Side-chain swaps in a minibinder for ribosomal RNA large subunit methyltransferase H

The target is ribosomal RNA large subunit methyltransferase H, with this sequence: MEITIVAVGKIKERYLKEGIAEYLKRLSPYARLAVIEVDDENAPENLSPAEAEKVVKKEGERILAKITPSSFVIALDLKGKNLSSEEFAHFISEKNLYGQSKLTFIIGGSLGLSREVLERADFKLSFGRMTYPHQLMRLILLEQIYRAFKIIRGEPYHK

The starting minibinder is: MSPLAKFVAENHEDYTEEDEALVEEMSAEIEALADEIDDEDADEALLFAAVRYYTELMKEGRASGLSRLVLVYYFYKYEARKARR

Structure prediction before any mutation:
Amino acid sequence: MEITIVAVGKIKERYLKEGIAEYLKRLSPYARLAVIEVDDENAPENLSPAEAEKVVKKEGERILAKITPSSFVIALDLKGKNLSSEEFAHFISEKNLYGQSKLTFIIGGSLGLSREVLERADFKLSFGRMTYPHQLMRLILLEQIYRAFKIIRGEPYHK
Amino acid sequence: MSPLAKFVAENHEDYTEEDEALVEEMSAEIEALADEIDDEDADEALLFAAVRYYTELMKEGRASGLSRLVLVYYFYKYEARKARR
């Protein structure tokens, strides 16, 4: 199974880089994983709605350019479906069984995802009502994917 | 109630006294790890320790909603310090 994470913005902090690298290492027995970073737009705090829409649209264009046409696209979105760990594991397992061996997860920037990205998405996933910092979303998503594979393989995780 | 416990209580469903005790244990372990990190920036050391602690919980299959909120708290604490400049 191939899993690609397309994320807006570059992780610069060494502590986040090290955490993400450890997760990628731990996941390598389960899937071929790649993280693709696309450039963010600098977004001042006092953006007008029109300026915010332009930022989100430009980031969306960069995201869409990185999506393999044949992949199943999962957008991380606050209004998406909240899945339990077991439901998420089942979701991934079913995709693999039914020939969807290429998954793309999308993590937007601080202003969210464009309409065009959301329309491209085959599924919208939520981690609940909490708005997580986008720099941490990669780490949290990788943890959820790892948990899913441990459940799929019947390996100890939630003991 | 500590600022960490207050943050977690505000963001966790059905927060209990048992949850608060677990959060305090996580905080204590993170602080102990941070003391081992030779970094002059105390909040950066705490964030690094929190990421390491969360990663170890993950390896052991013990990562939880509480541990995610604890990690987010230390991230925001570090970011708030940077923003005060």

Every structure and change in binding described here is a computational prediction, and none has been measured.

Does a mutant carrying E13D, K59S and F75I outperform the parent sequence, our best design so far? No, it is predicted to underperform, and it cannot be placed reliably on the target. In the parent, the binder's Lys59 forms a salt bridge with the target's Glu22, and its Phe75 rests against the target's Pro133, Gln135 and Leu136. Binder Glu13, in a loop, makes no lasting contact. Losing the lysine's charge or the aromatic ring could explain the drop, but we cannot separate the swaps. We keep the parent.

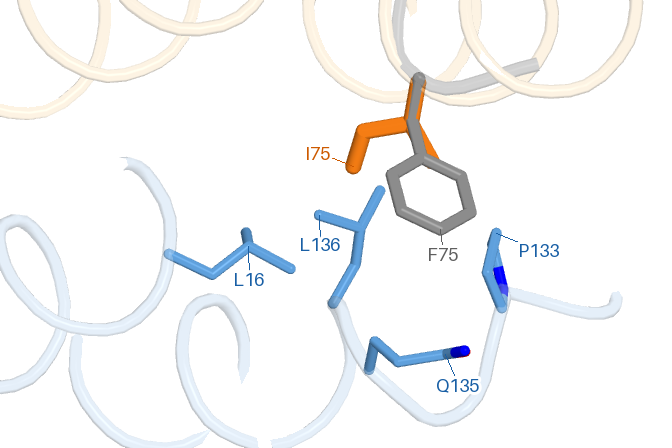
F75I laid onto the parent's pose near target Leu16, Pro133, Gln135 and Leu136, with the old side chain gray, the new one orange and target residues blue. These views use one predicted model apiece and draw its polar contacts as dashes; the text goes by what most predictions agree on, which may be fewer bonds.

What does R68H do to predicted affinity? It lowers it, leaving no dependable binding position. The binder's Arg68, in helix 4, lies against the target's Ile140 and pairs with its Glu143, despite sitting near the target's positive Arg147. Histidine is shorter and mostly uncharged, so it probably gives up support that this version of the interface needs. The parent stays.

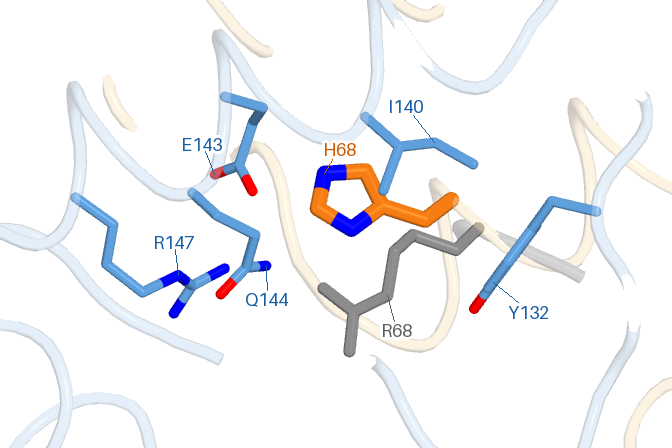
R68H beside target Tyr132, Ile140, Glu143, Gln144 and Arg147.

Do F7V, E44D and F75V together weaken or strengthen the modelled grip? They weaken it, and the binder's placement becomes uncertain. Binder Phe7, in helix 1, covers target Met130, and binder Phe75, in helix 4, covers the patch around target Pro133. The binder's Glu44 has no steady partner. Trading broad rings for small valines plausibly leaves those greasy surfaces exposed, though no swap is tested alone. None is kept.

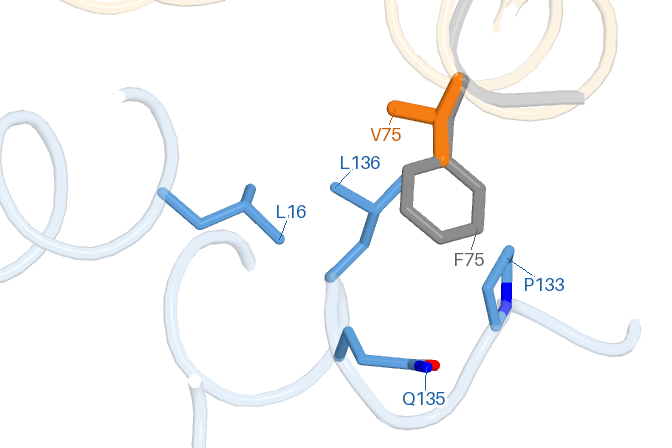
F75V laid onto the parent's pose, with target Leu16, Pro133, Gln135 and Leu136.

Should we expect K59N to bind worse than the parent sequence? Yes, it is predicted to bind worse, and no convincing complex emerges. From helix 3, the binder's Lys59 reaches along the target's Glu22 and Arg26. Asparagine removes a possible repulsion from that arginine, but also the salt bridge to the glutamate and much of the reach. The losses seem to outweigh the relief, so lysine stays.

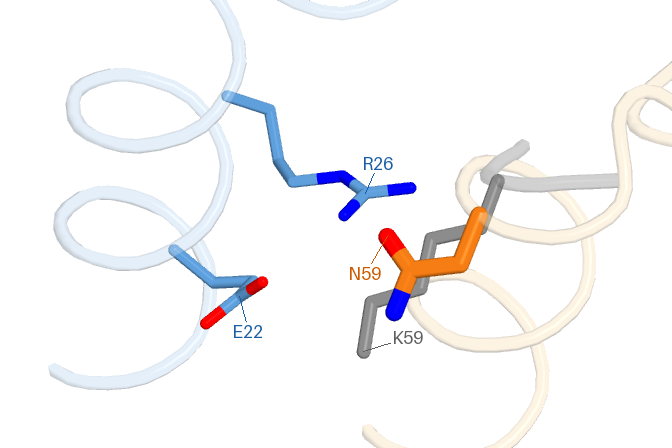
K59N next to target Glu22 and Arg26.

Is the mutant with E60F, R68P and E79D better, worse or tied? Worse, in the prediction, with no trustworthy arrangement on the target. The binder's Glu60 and Glu79 have no steady target contacts to lose. Proline at binder position 68 cannot keep the salt bridge to target Glu143, and it may disturb helix 4 because it lacks a backbone amide hydrogen. That makes it a likely but unproven culprit, and all three swaps are dropped.

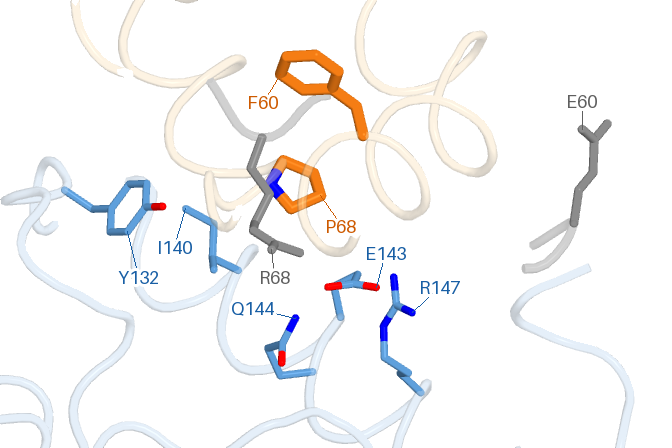
R68P and E60F laid onto the parent's pose, near target Ile140, Glu143 and Arg147.

Are E13V, F48Y and A63F harmful or helpful to the complex? They are predicted to be harmful, and where the mutant sits is unclear. In the parent, binder Phe48 leans on target Tyr15 and Glu18. Binder Ala63, in a loop, nestles against target Glu143 and hydrogen-bonds through its backbone to target Arg147. A phenyl ring may be too bulky there, although the other swaps could contribute. We stay with the parent.

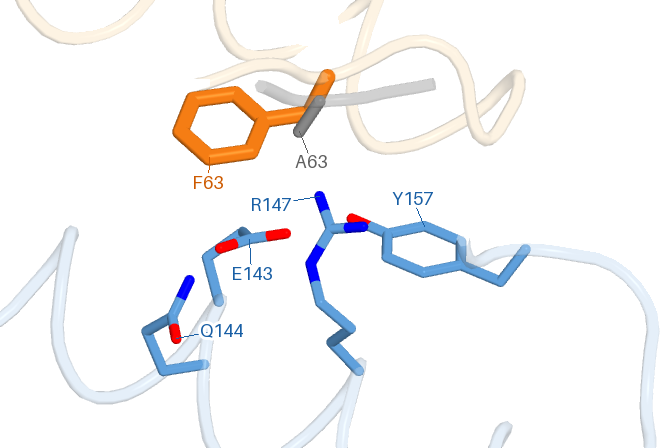
A63F among target Glu143, Gln144, Arg147 and Tyr157.

Is it fair to say that T55I outperforms the parent sequence? No, its predicted performance is on par. In helix 3, binder Thr55 touches target Glu22, whereas isoleucine settles over target Gly19, whose lack of a side chain leaves room. Meanwhile, a backbone hydrogen bond between binder Gly61 and target His158 disappears. The changes may offset each other, and the swap is not adopted.

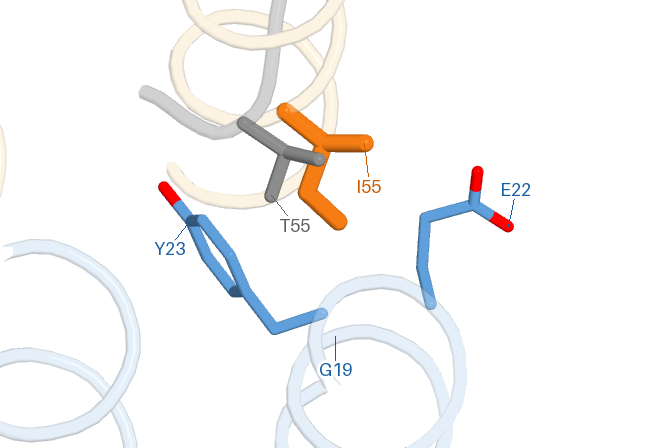
T55I facing target Gly19, Glu22 and Tyr23.

What do L47F and L71M do to computed affinity? They raise it. Binder position 47, in helix 3, shifts its contact from target Tyr15 to target Leu136. In helix 4, binder Leu71 only grazes the target's Leu136 and Leu139, while methionine sits firmly against the latter. Binder Val51 also picks up target Leu16. A larger ring and a longer, flexible chain probably fill this hydrophobic region better, though the credit belongs to the pair. This mutant becomes the parent sequence.

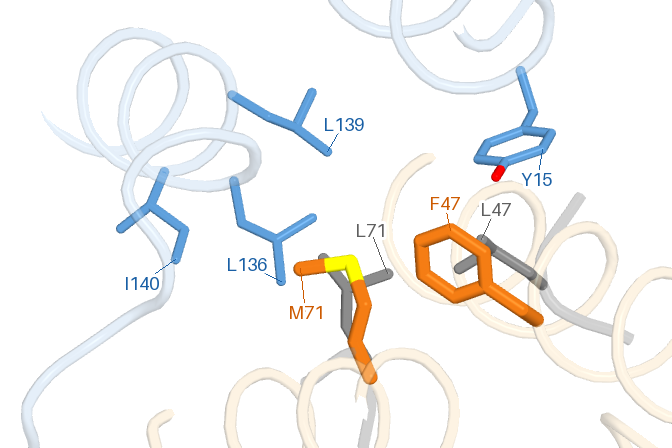
L47F and L71M with target Tyr15, Leu136, Leu139 and Ile140.

Do Y54W, M58V and M71I loosen or tighten the predicted grip? They loosen it. Tryptophan at binder position 54 keeps target Leu139 and adds the target's Ile140 and Glu143. However, valine at binder position 58 loses methionine's contact with that glutamate and a backbone hydrogen bond to target Tyr157. Binder Ile71 merely brushes target Leu139, and binder Ala63 comes away from target Glu143. Side chains that branch near the backbone may lack the reach of the methionines. The parent stands.

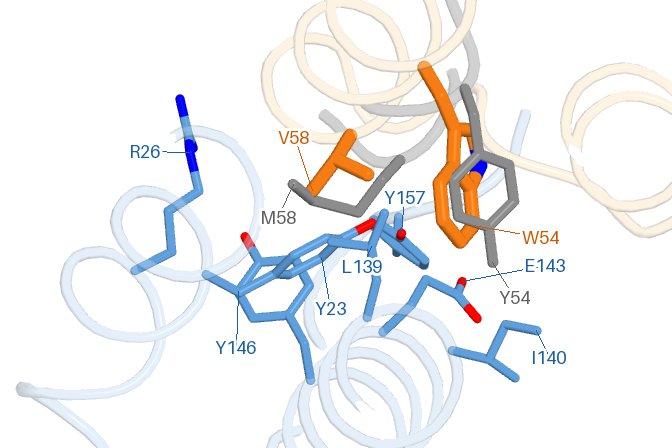
M58V and Y54W near target Tyr23, Leu139, Ile140, Glu143, Tyr146 and Tyr157.

Would you expect F48E to bind worse than the parent sequence? It is predicted to bind far better. Binder Phe48, in helix 3, lies against target Tyr15. Glutamate preserves that contact and adds a salt bridge to target Arg14. Binder Glu44 also gains a hydrogen bond to target Tyr15, although binder Met58 loses touch with target Glu143. Here one swap owns the gain, probably because its carbon stem can still meet the tyrosine while its charged tip meets the arginine. We carry F48E forward.

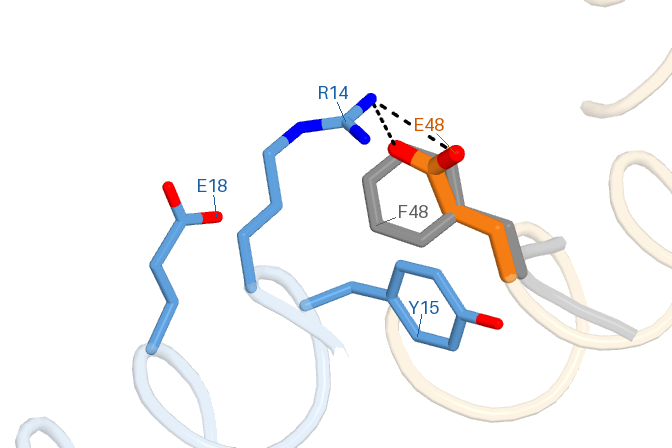
F48E beside target Arg14, Tyr15 and Glu18.

How would you call T55L, A63V and R68H together: better, worse or a tie? Better, by prediction. Binder Leu55 trades threonine's contact with target Glu22 for the target's Gly19 and Tyr23. Binder Val63 keeps alanine's contacts, while binder His68 gives up the salt bridge to target Glu143 and only skims the surface. Elsewhere, binder Tyr78 gains a hydrogen bond to target Glu13, binder Tyr54 leaves target Glu143, and binder Gly61 loses its backbone bond to target His158.

Recall that R68H alone hurts the starting design. Added packing, here or from earlier swaps, may make the arginine dispensable, but nothing shows that histidine itself helps. All three swaps enter the parent sequence.

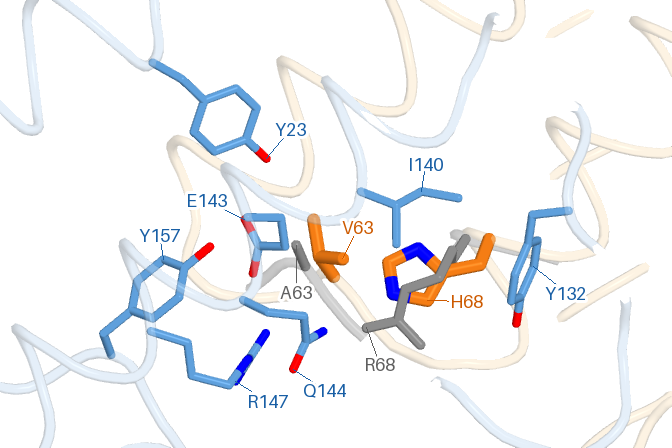
R68H and A63V near target Tyr132, Ile140, Glu143, Gln144 and Arg147.

Do M58N and Y78R help or harm the complex? They are predicted to harm it greatly. Binder Met58 lies against the target's Tyr23 and Arg26, and asparagine hydrogen-bonds to both and to target Tyr157. In helix 4, binder Arg78 replaces tyrosine's hydrogen bond and packing at target Glu13 with a salt bridge. It also bonds to target Tyr15, against which binder Glu44 no longer rests. These contacts do not readily explain so large a fall. Perhaps the new polar bonds fail to repay the cost of shedding water. Neither swap is kept.

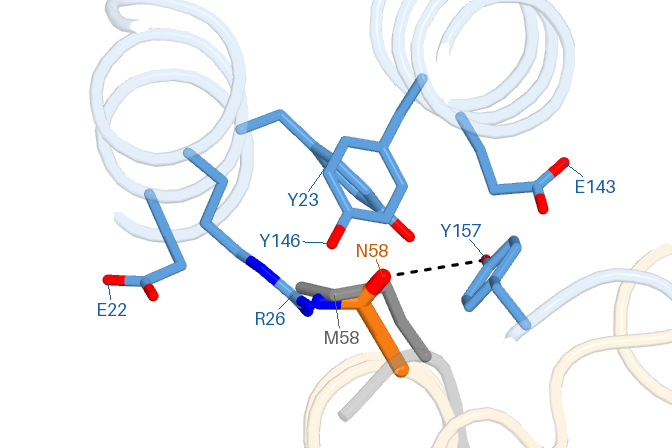
M58N among target Tyr23, Arg26, Tyr146 and Tyr157.

Can we say that V72Y outperforms the parent sequence? No, predicted binding is about the same. Binder Val72, in helix 4, touches the target's Tyr132 and Pro133, and tyrosine extends to the target's Met130 and Leu136 as well. But binder Tyr54 loses target Leu139, and binder Tyr76 loses target Pro133. The larger ring appears to gain contact at its neighbours' expense, so valine remains.

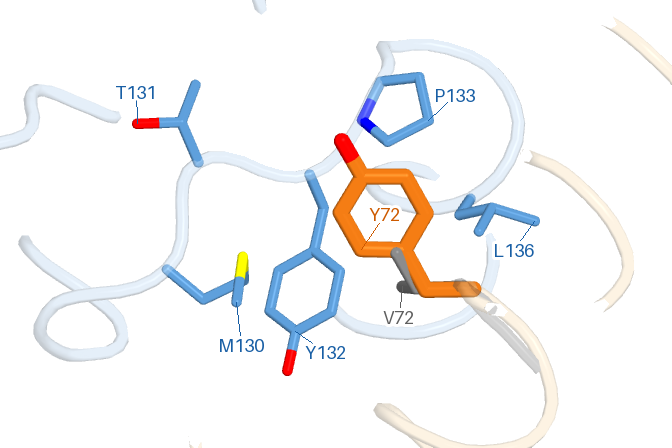
V72Y with target Met130, Thr131, Tyr132, Pro133 and Leu136.

What happens to predicted affinity with E48A, V63A and F75W? It falls sharply. Binder Ala48 still touches target Tyr15 but cannot pair with target Arg14, and the salt bridge from binder Arg52 to target Glu18 also goes. Binder position 63 keeps its partners, and binder Trp75 adds target Glu13 to phenylalanine's contacts. The lost charge pairs are the likeliest cause, though the other swaps are not cleared. The parent is unchanged.

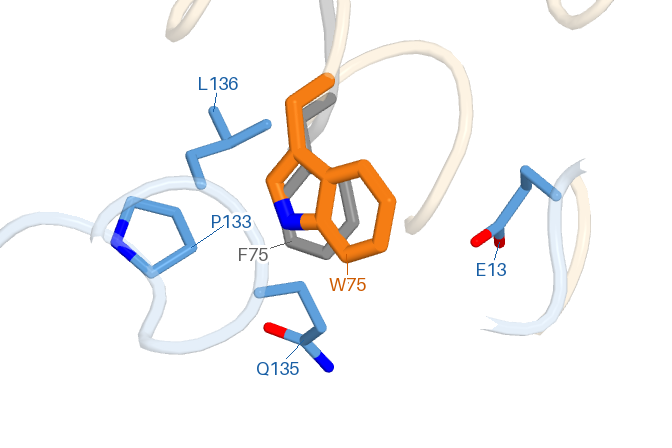
F75W beside target Glu13, Pro133, Gln135 and Leu136.

Do E48S and V63I strengthen or weaken the modelled grip? They weaken it greatly. Binder Ile63 has the same partners as valine. Binder Ser48 stays on target Tyr15 but loses the bridge to target Arg14. The binder's Glu44 and Phe47 both let go of that tyrosine, although its Arg52 moves against it. Again a large loss accompanies removal of the binder's Glu48, which suggests that its charge matters. Both swaps are discarded.

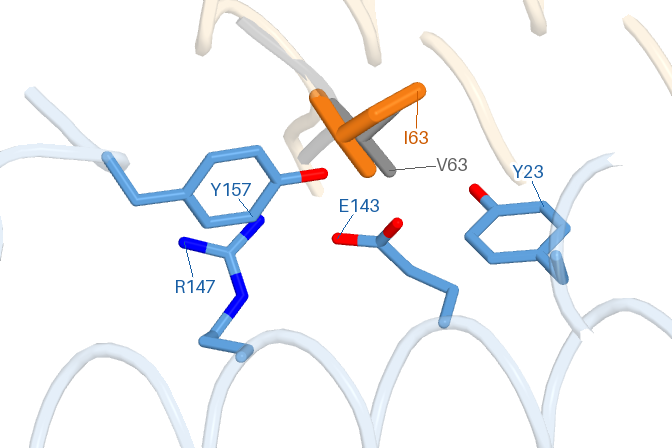
V63I near target Tyr23, Glu143, Arg147 and Tyr157.

The best design overall carries L47F, F48E, T55L, A63V, R68H and L71M. It is predicted to bind far better than the starting design, with a confidently modelled interface. Its sequence is: MSPLAKFVAENHEDYTEEDEALVEEMSAEIEALADEIDDEDADEALFEAAVRYYLELMKEGRVSGLSHLVMVYYFYKYEARKARR

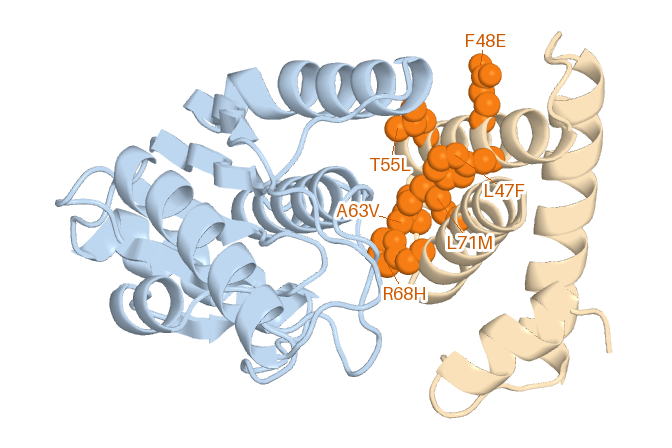
The final complex, with the target pale blue, the binder pale orange and side chains that differ from the start as orange spheres.

So what does this target want from a binder? Most clearly, the predictions favor glutamate at binder position 48, pairing with target Arg14 while binder Glu44 hydrogen-bonds to target Tyr15. They also favor hydrophobic side chains with reach, though these gains come from combined swaps: binder Phe47 and Met71 on the patch formed by target Tyr15, Leu16, Leu136 and Leu139, and binder Leu55 over target Gly19 and Tyr23.

Around these, the favored design keeps binder Met58 against target Tyr23, binder Lys59 by target Glu22, binder Val72 and Phe75 on target Pro133, and binder Tyr78 bonded to target Glu13. A compact residue at binder position 63 sits by target Glu143 and offers its backbone to target Arg147.

The predictions disfavor asparagine at binder position 59, along with combinations that remove the binder's acid at 48, shorten its Met58, replace its Phe75, or put a ring at its position 63 or proline at 68. Extra contacts alone do not ensure better predicted binding, and a swap such as R68H has to be judged in the sequence that surrounds it.